# Fitting a minibinder to a peptidylprolyl isomerase

We start with a helical minibinder of 68 residues, lying against a surface made mostly of loops on its target, a peptidylprolyl isomerase from Dothideomycetes.

The starting design: GEEEEELEKIYVEFFKKEDPRFAKLFKLMRKKYKKEYSARELFEIVEENMNTMSDTMLKEIIKDLESQ

The target: MGVEKQTINPGNGADKPKKGDDVTMEYTGYLFDSSAKDNKGKKFDSSVGRADFITKIGLGRVIKGWDEGILGNASQEGMSLGEKATLTISSDYGYGSRGFPGHIPPNSSLVFDVELKAINGKTA

Predicted structure:
């Protein structure tokens, strides 16, 4: 339950975001589908081909799986600057039992490919 | 009913003051999903997601609703 992070490319290991930092992210989000390659079902959102996504992290401005996946929690390390990772997010850390009608089904788990490109404007 | 329509007016005004794009989204969702969801339920869904929804996701949802 929650979020599981699988590192694709390591970051620098030293620069990790803290609660309230501005993080700059590239991402692609999929509905979880165990019958699909890498559990990546229908794509529902992506920043690829557009400006990167900037948000303050740890403040509930993104889904809980992002806040805890990027900052880390008791079970796993957070991301470091330059890291690419896959976040697998349970529905209660995503859009919950309500989902979003016509777009995110109820009780959907999610899979995000993410890259932490900057912390407070500092790039890798 | 009549109570649903009054709530809808209140919710539309709320979204117009916050971000007119979400007023549009809410109205389209009301039209599409009123058999499945109450006005309050749709308000809560939009309000819960308005601060975390990307501009791209919002535009795609609106496009999908307008095409139907």
């Amino acid at each position: 339950m929650g979020v599981e992070k699988q590192t694709i490319n390591p970051g620098n290991g030293a620069d990790k975001p803290k609660k309230g930092d501005d993080v700059t992210m590239e991402y692609t989000g999929y509905l979880f589908d165990s019958s699909a390659k890498d559990n990546k079902g229908k794509k529902f959102d992506s920043s690829v081909g557009r400006a990167d996504f900037i948000t303050k992290i740890g403040l509930g401005r993104v889904i809980k799986g992002w806040d805890e996946g990027i900052l880390g929690n008791a079970s796993q390390e957070g991301m470091s600057l330059g890291e690419k990772a896959t976040l697998t997010i349970s529905s209660d850390y995503g859009y919950g039992s309500r989902g979003f009608p016509g777009h995110i089904p109820p009780n959907s788990s999610l899979v995000f490919d993410v890259e932490l490109k900057a912390i407070n404007g500092k790039t890798a | 009913g009549e109570e649903e329509e009054e709530l809808e007016k209140i919710y539309v005004e709320f979204f117009k003051k916050e971000d007119p794009r979400f007023a549009k989204l809410f109205k389209l969702m009301r039209k599409k999903y009123k058999k499945e969801y109450s006005a309050r339920e749709l308000f809560e869904i939009v309000e819960e997601n308005m601060n975390t929804m990307s501009d791209t996701m919002l535009k795609e949802i609106i496009k999908d609703l307008e095409s139907q």

Structures and binding changes alike are computed rather than measured, and reflect how a structure prediction model judges each variant's interface.

The binder's second, third and fourth helices gather around the target loop carrying Phe100, Pro101 and His103. Binder Glu44 and Glu48 pair with target Arg98, while binder Thr52 rests on target Arg61 and Val62, and binder Thr56 reaches target Arg50. We compare each mutant with the running best, beginning with this design.

## 1. Threonine 52 to isoleucine, glutamate 60 to aspartate

Together these swaps bring a large predicted gain, and we keep both. In helix 3, Ile52 stays on target Val62 and trades Arg61 for Tyr95. In helix 4, Asp60 forms a salt bridge with target Arg50, where glutamate has no steady partner. Binder Met57 also picks up target Phe44. This mutant alone cannot divide the credit.

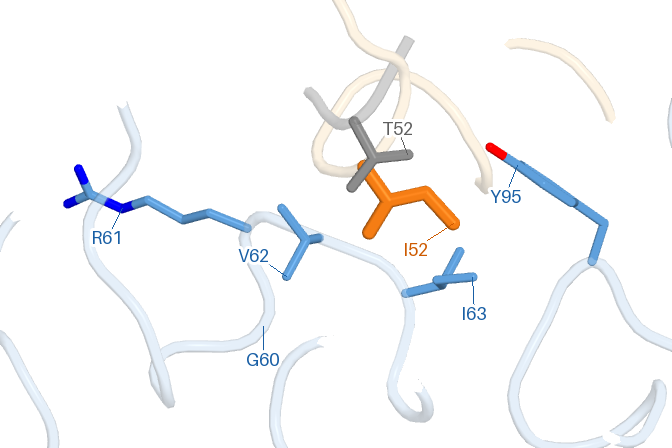
Threonine 52 to isoleucine, with the old side chain gray, the new one orange, and target residues including Val62 and Tyr95 blue. Throughout, dashed lines are the polar contacts of just the one model drawn; the description keeps to bonds found in a majority of the models.

## 2. Aspartate 64 to glutamate

Predicted binding is improved, so Glu64 joins the running best. From helix 4, aspartate only grazes target His103, whereas glutamate hydrogen bonds to it. The extra methylene probably supplies the reach.

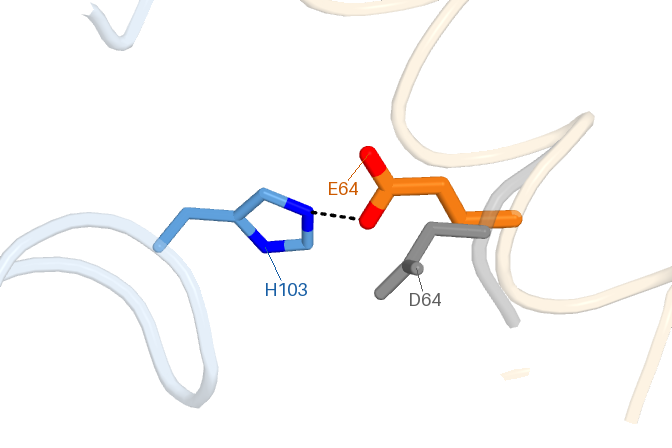
Aspartate 64 to glutamate, beside target His103.

## 3. Isoleucine 52 to threonine

This reversal ranks about the same, and Ile52 stays. Threonine gives up target Ile63 and Tyr95, keeps Val62 and returns to Arg61. That points toward Asp60 as the source of our first gain.

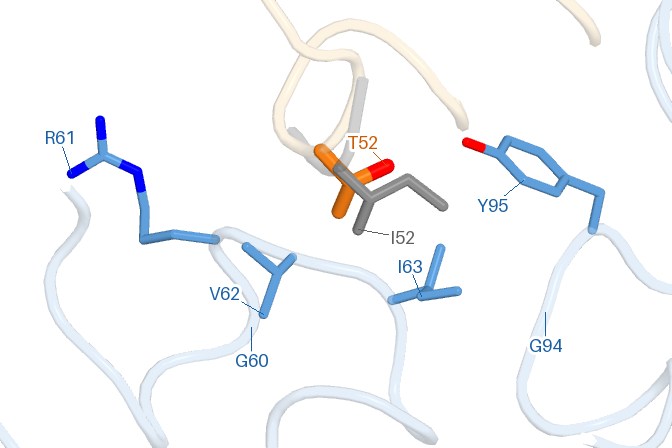
Isoleucine 52 to threonine, with target Arg61, Val62, Ile63 and Tyr95.

## 4. Isoleucine 61 to tyrosine

Here we get a large predicted loss. Ile61, in helix 4, nestles against target Phe100 and His103. Tyrosine touches both and adds a hydrogen bond to the target's Pro101 backbone, but binder Leu25 loses contact with Phe100. The bulky ring may disturb the packing more than a hydrogen bond can repay.

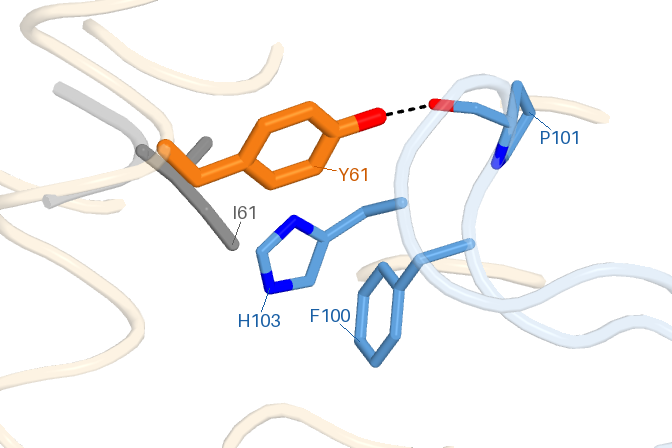
Isoleucine 61 to tyrosine, among target Phe100, Pro101 and His103.

## 5. Isoleucine 61 to threonine

The mutant ranks far lower, so we retain isoleucine. The model cannot place this binder with confidence, leaving no new contacts to read. Plausibly, a small polar side chain is a poor partner for the rings of target Phe100 and His103.

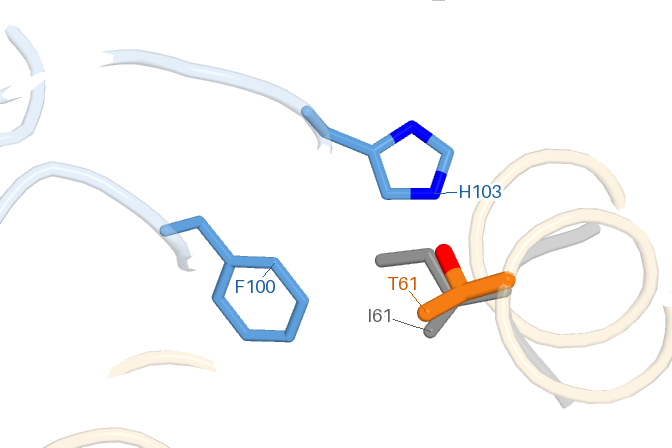
Isoleucine 61 to threonine, with target Phe100 and His103.

## 6. Asparagine 49 to alanine

Alanine ranks higher and is carried forward. Both side chains lean from helix 3 onto target Phe100, and a compact methyl group may suit that ring better than a polar amide. Meanwhile, binder Thr56 loses hydrogen bonds to target Tyr27 and Asp45, so the contacts alone do not explain the gain.

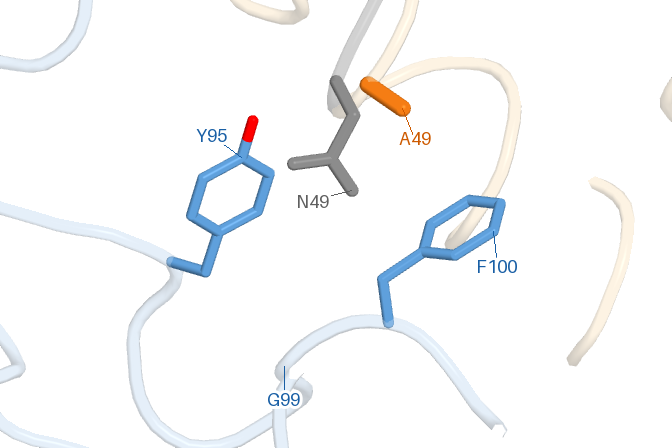
Asparagine 49 to alanine, near target Tyr95, Gly99 and Phe100.

## 7. Aspartate 60 to glutamate

Predicted binding is sharply reduced, and we keep aspartate. The charge is the same, yet the salt bridge to target Arg50 disappears. So do the links from binder Glu48 to target Arg98 and from binder Ser54 to target Tyr27. With position 60 now isolated, we can infer that side chain length matters here.

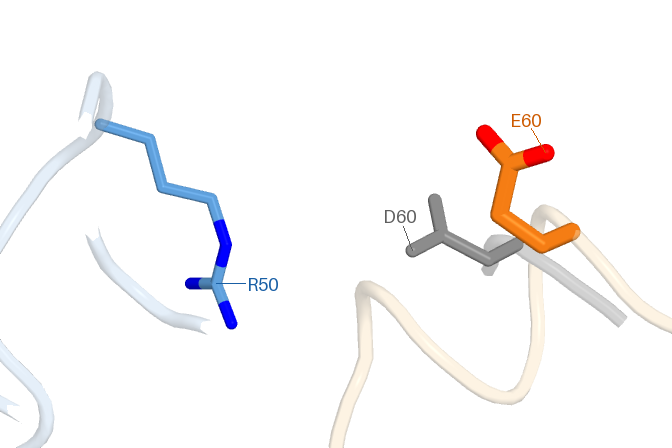
Aspartate 60 to glutamate, beside target Arg50.

## 8. Alanine 49 to tyrosine

By the model, this mutant is far less likely to bind. Tyrosine keeps target Phe100, adds packing against Tyr95 and hydrogen bonds to that residue's backbone. But neighboring contacts shift: binder Ile52 loses target Ile63, and binder Met57 loses target Phe44. The ring seems too large for this spot, and Ala49 remains.

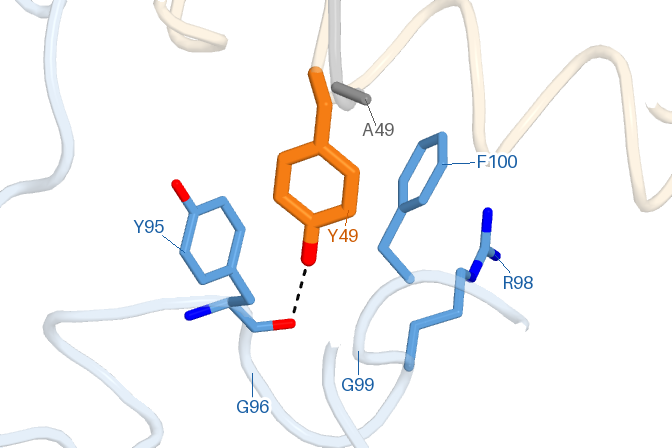
Alanine 49 to tyrosine, with target Tyr95, Arg98 and Phe100.

## 9. Aspartate 60 to lysine

Reversing the charge ranks far worse, and we drop it. The salt bridge with target Arg50 is gone, and lysine merely brushes target Phe44. Binder Ser54 again loses its bond to target Tyr27. Repulsion between lysine and arginine may add to the cost.

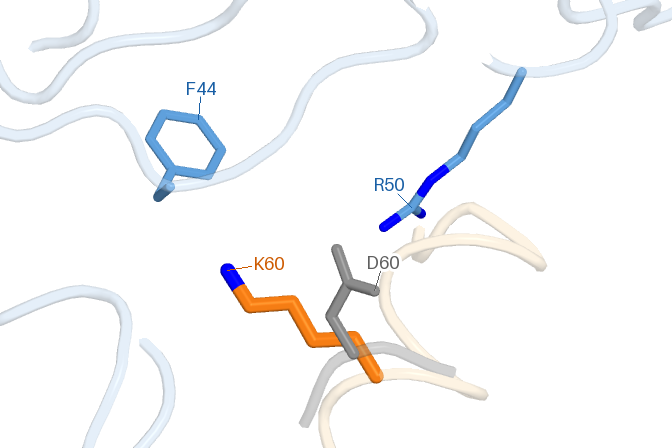
Aspartate 60 to lysine, near target Phe44 and Arg50.

## 10. Alanine 49 to glycine, isoleucine 61 to valine

The pair produces a large predicted loss, and neither swap is kept. Gly49 has no steady hold on target Phe100, while Val61 still meets target Phe100 and His103. Glycine also tends to destabilize helices, which makes it a suspect, but we have changed two things at once.

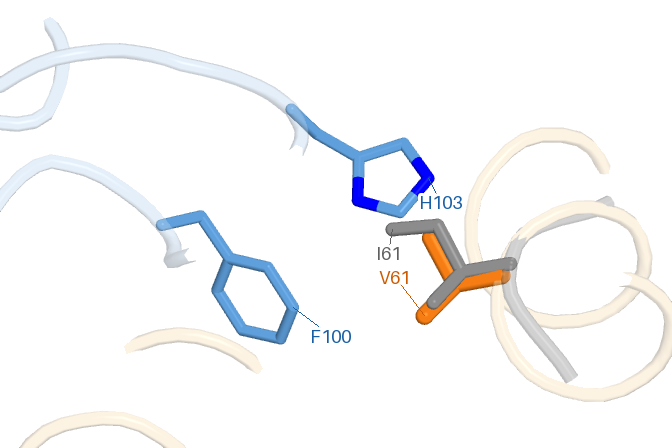
Isoleucine 61 to valine, beside target Phe100 and His103.

## 11. Asparagine 51 to aspartate

Predicted binding is essentially unchanged, and Asn51 stays. Either residue on helix 3 only skims target Gly60, Arg61 and Val62, so the added charge apparently finds little to engage.

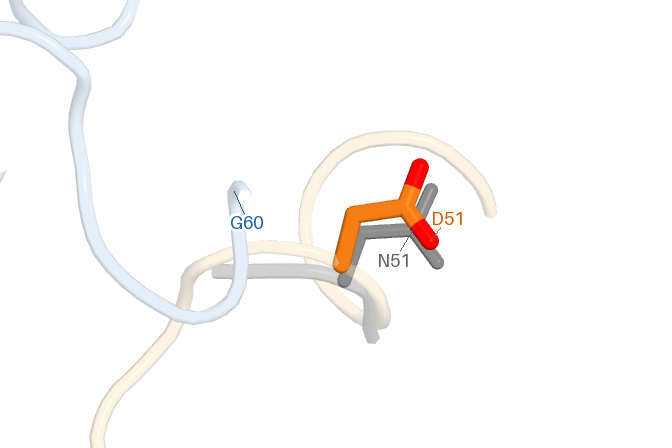
Asparagine 51 to aspartate, near target Gly60.

## 12. Isoleucine 61 to valine

On its own, valine ranks about level with the running best, which keeps isoleucine. Also branched and nonpolar, it preserves the packing on target Phe100 and His103, although binder Met57 loses target Tyr95. The loss in mutant 10 therefore probably comes from glycine, alone or in combination with valine.

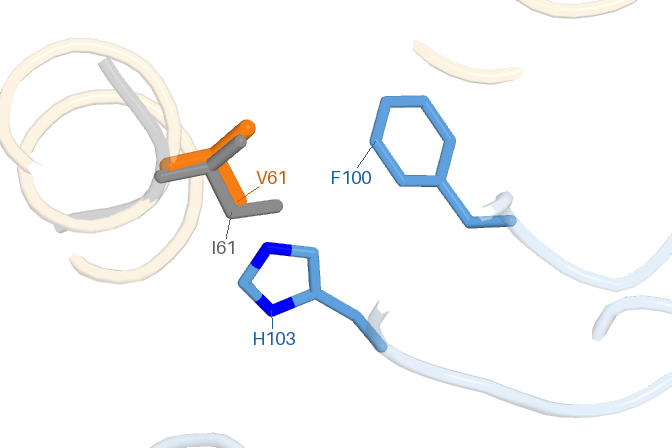
Isoleucine 61 to valine, with target Phe100 and His103.

## 13. Threonine 56 to asparagine

We see a predicted gain, and Asn56 enters the running best. Early in helix 4, both residues lie against target Arg50, but asparagine also hydrogen bonds to Tyr27 on a target strand. Its amide reaches farther than threonine's hydroxyl, which may make that bond easier to form.

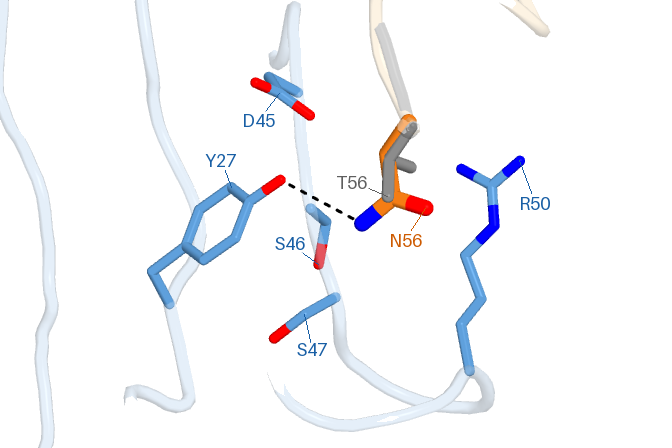
Threonine 56 to asparagine, among target Tyr27, Asp45 and Arg50.

## 14. Tyrosine 33 to serine

Serine ranks lower, so tyrosine stays. From helix 2, Tyr33 rests against target Pro101, while serine makes no lasting contact. Aromatic rings pack well against proline, and losing that cover is the likely cost.

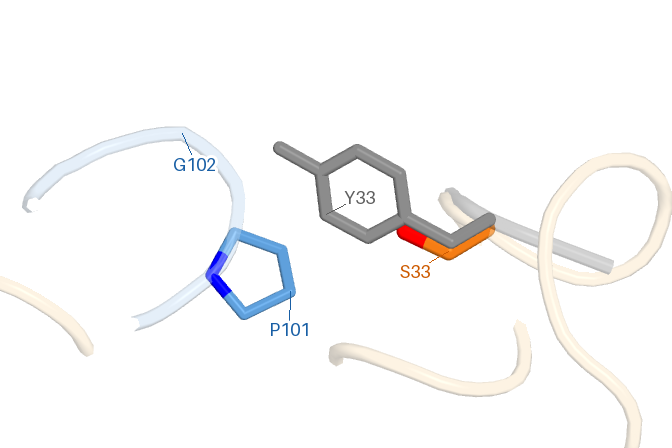
Tyrosine 33 to serine, near target Pro101 and Gly102.

## 15. Tyrosine 37 to arginine

The ranking hardly moves, and we retain Tyr37. This binder loop position touches target Pro101 with either residue, so the hydrocarbon stretch of arginine can presumably stand in for the ring.

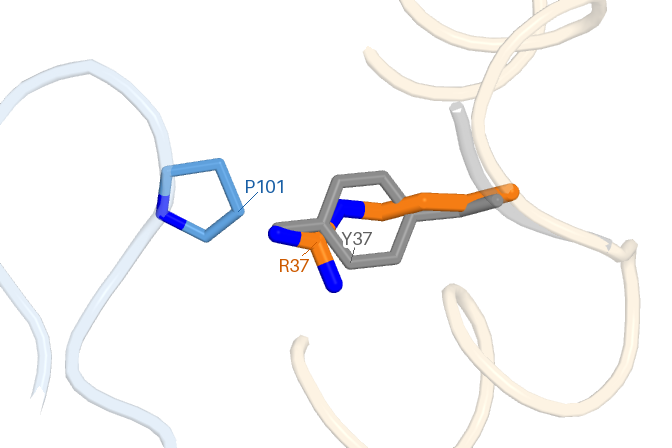
Tyrosine 37 to arginine, beside target Pro101.

## 16. Isoleucine 52 to lysine

By the model, this mutant is about as likely to bind, and Ile52 remains. Lysine loses target Val62, keeps Ile63 and Tyr95, and adds hydrogen bonds involving backbone atoms with target Gly94 and Tyr95. Binder Asn51 also gains a backbone bond to target Val62. Notice that extra hydrogen bonds need not lift a prediction.

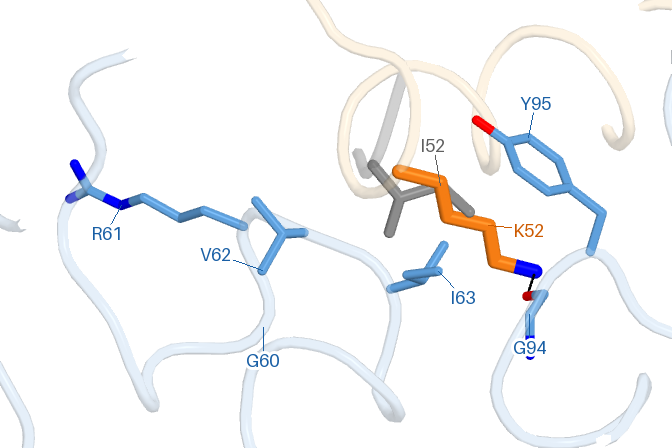
Isoleucine 52 to lysine, with target Val62, Ile63, Gly94 and Tyr95.

## 17. Alanine 49 to leucine, asparagine 56 to tryptophan

Predicted binding is reduced, and we take neither swap. Leu49 touches target Tyr95 as well as Phe100. Trp56 spreads over target Ser47, Arg50 and Ala51 and bonds to the Ala51 backbone, but gives up the bond to target Tyr27. Crowding at 49 or the lost bond could be responsible; we cannot separate them.

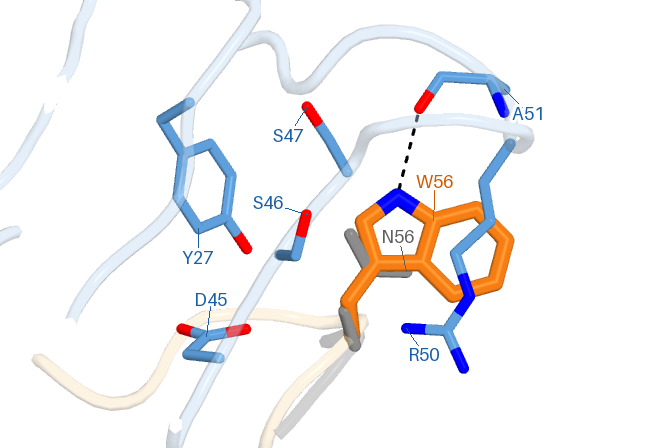
Asparagine 56 to tryptophan, among target Tyr27, Ser47, Arg50 and Ala51.

## What this target wants from a binder

The overall best is mutant 13: GEEEEELEKIYVEFFKKEDPRFAKLFKLMRKKYKKEYSARELFEIVEEAMNIMSDNMLKDIIKELESQ

It carries Ala49, Ile52, Asn56, Asp60 and Glu64, ranks far higher than the start, and has a confidently predicted interface.

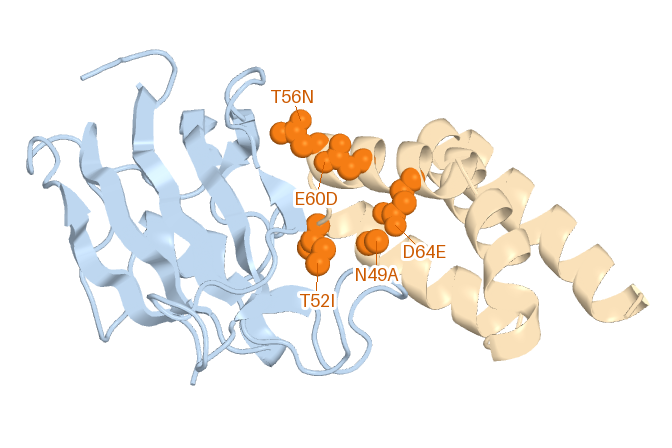
The final complex, with the target pale blue, the binder pale orange, and side chains that differ from the start as orange spheres.

The predictions favor a snug, largely nonpolar wrap around target Phe100 and Pro101. On the binder, that means alanine at 49, isoleucine or valine at 61, and tyrosine at 33. Binder Leu25, Met29, Ile45 and Met53 complete the wrap, Met57 packs nearby, and Glu44 and Glu48 pair with target Arg98, though no swap tests these positions.

Around that core, the predictions favor polar side chains of suitable length: binder Asp60 for target Arg50, binder Glu64 for target His103, and binder Asn56 for target Tyr27. Binder positions 37, 51 and 52 tolerate the alternatives tried.

They disfavor tyrosine at 49 or 61, threonine at 61, serine at 33, glutamate or lysine at 60, and probably glycine at 49. Close to target Phe100, a side chain that fits the available space is predicted to do better than a bulky one that adds contacts.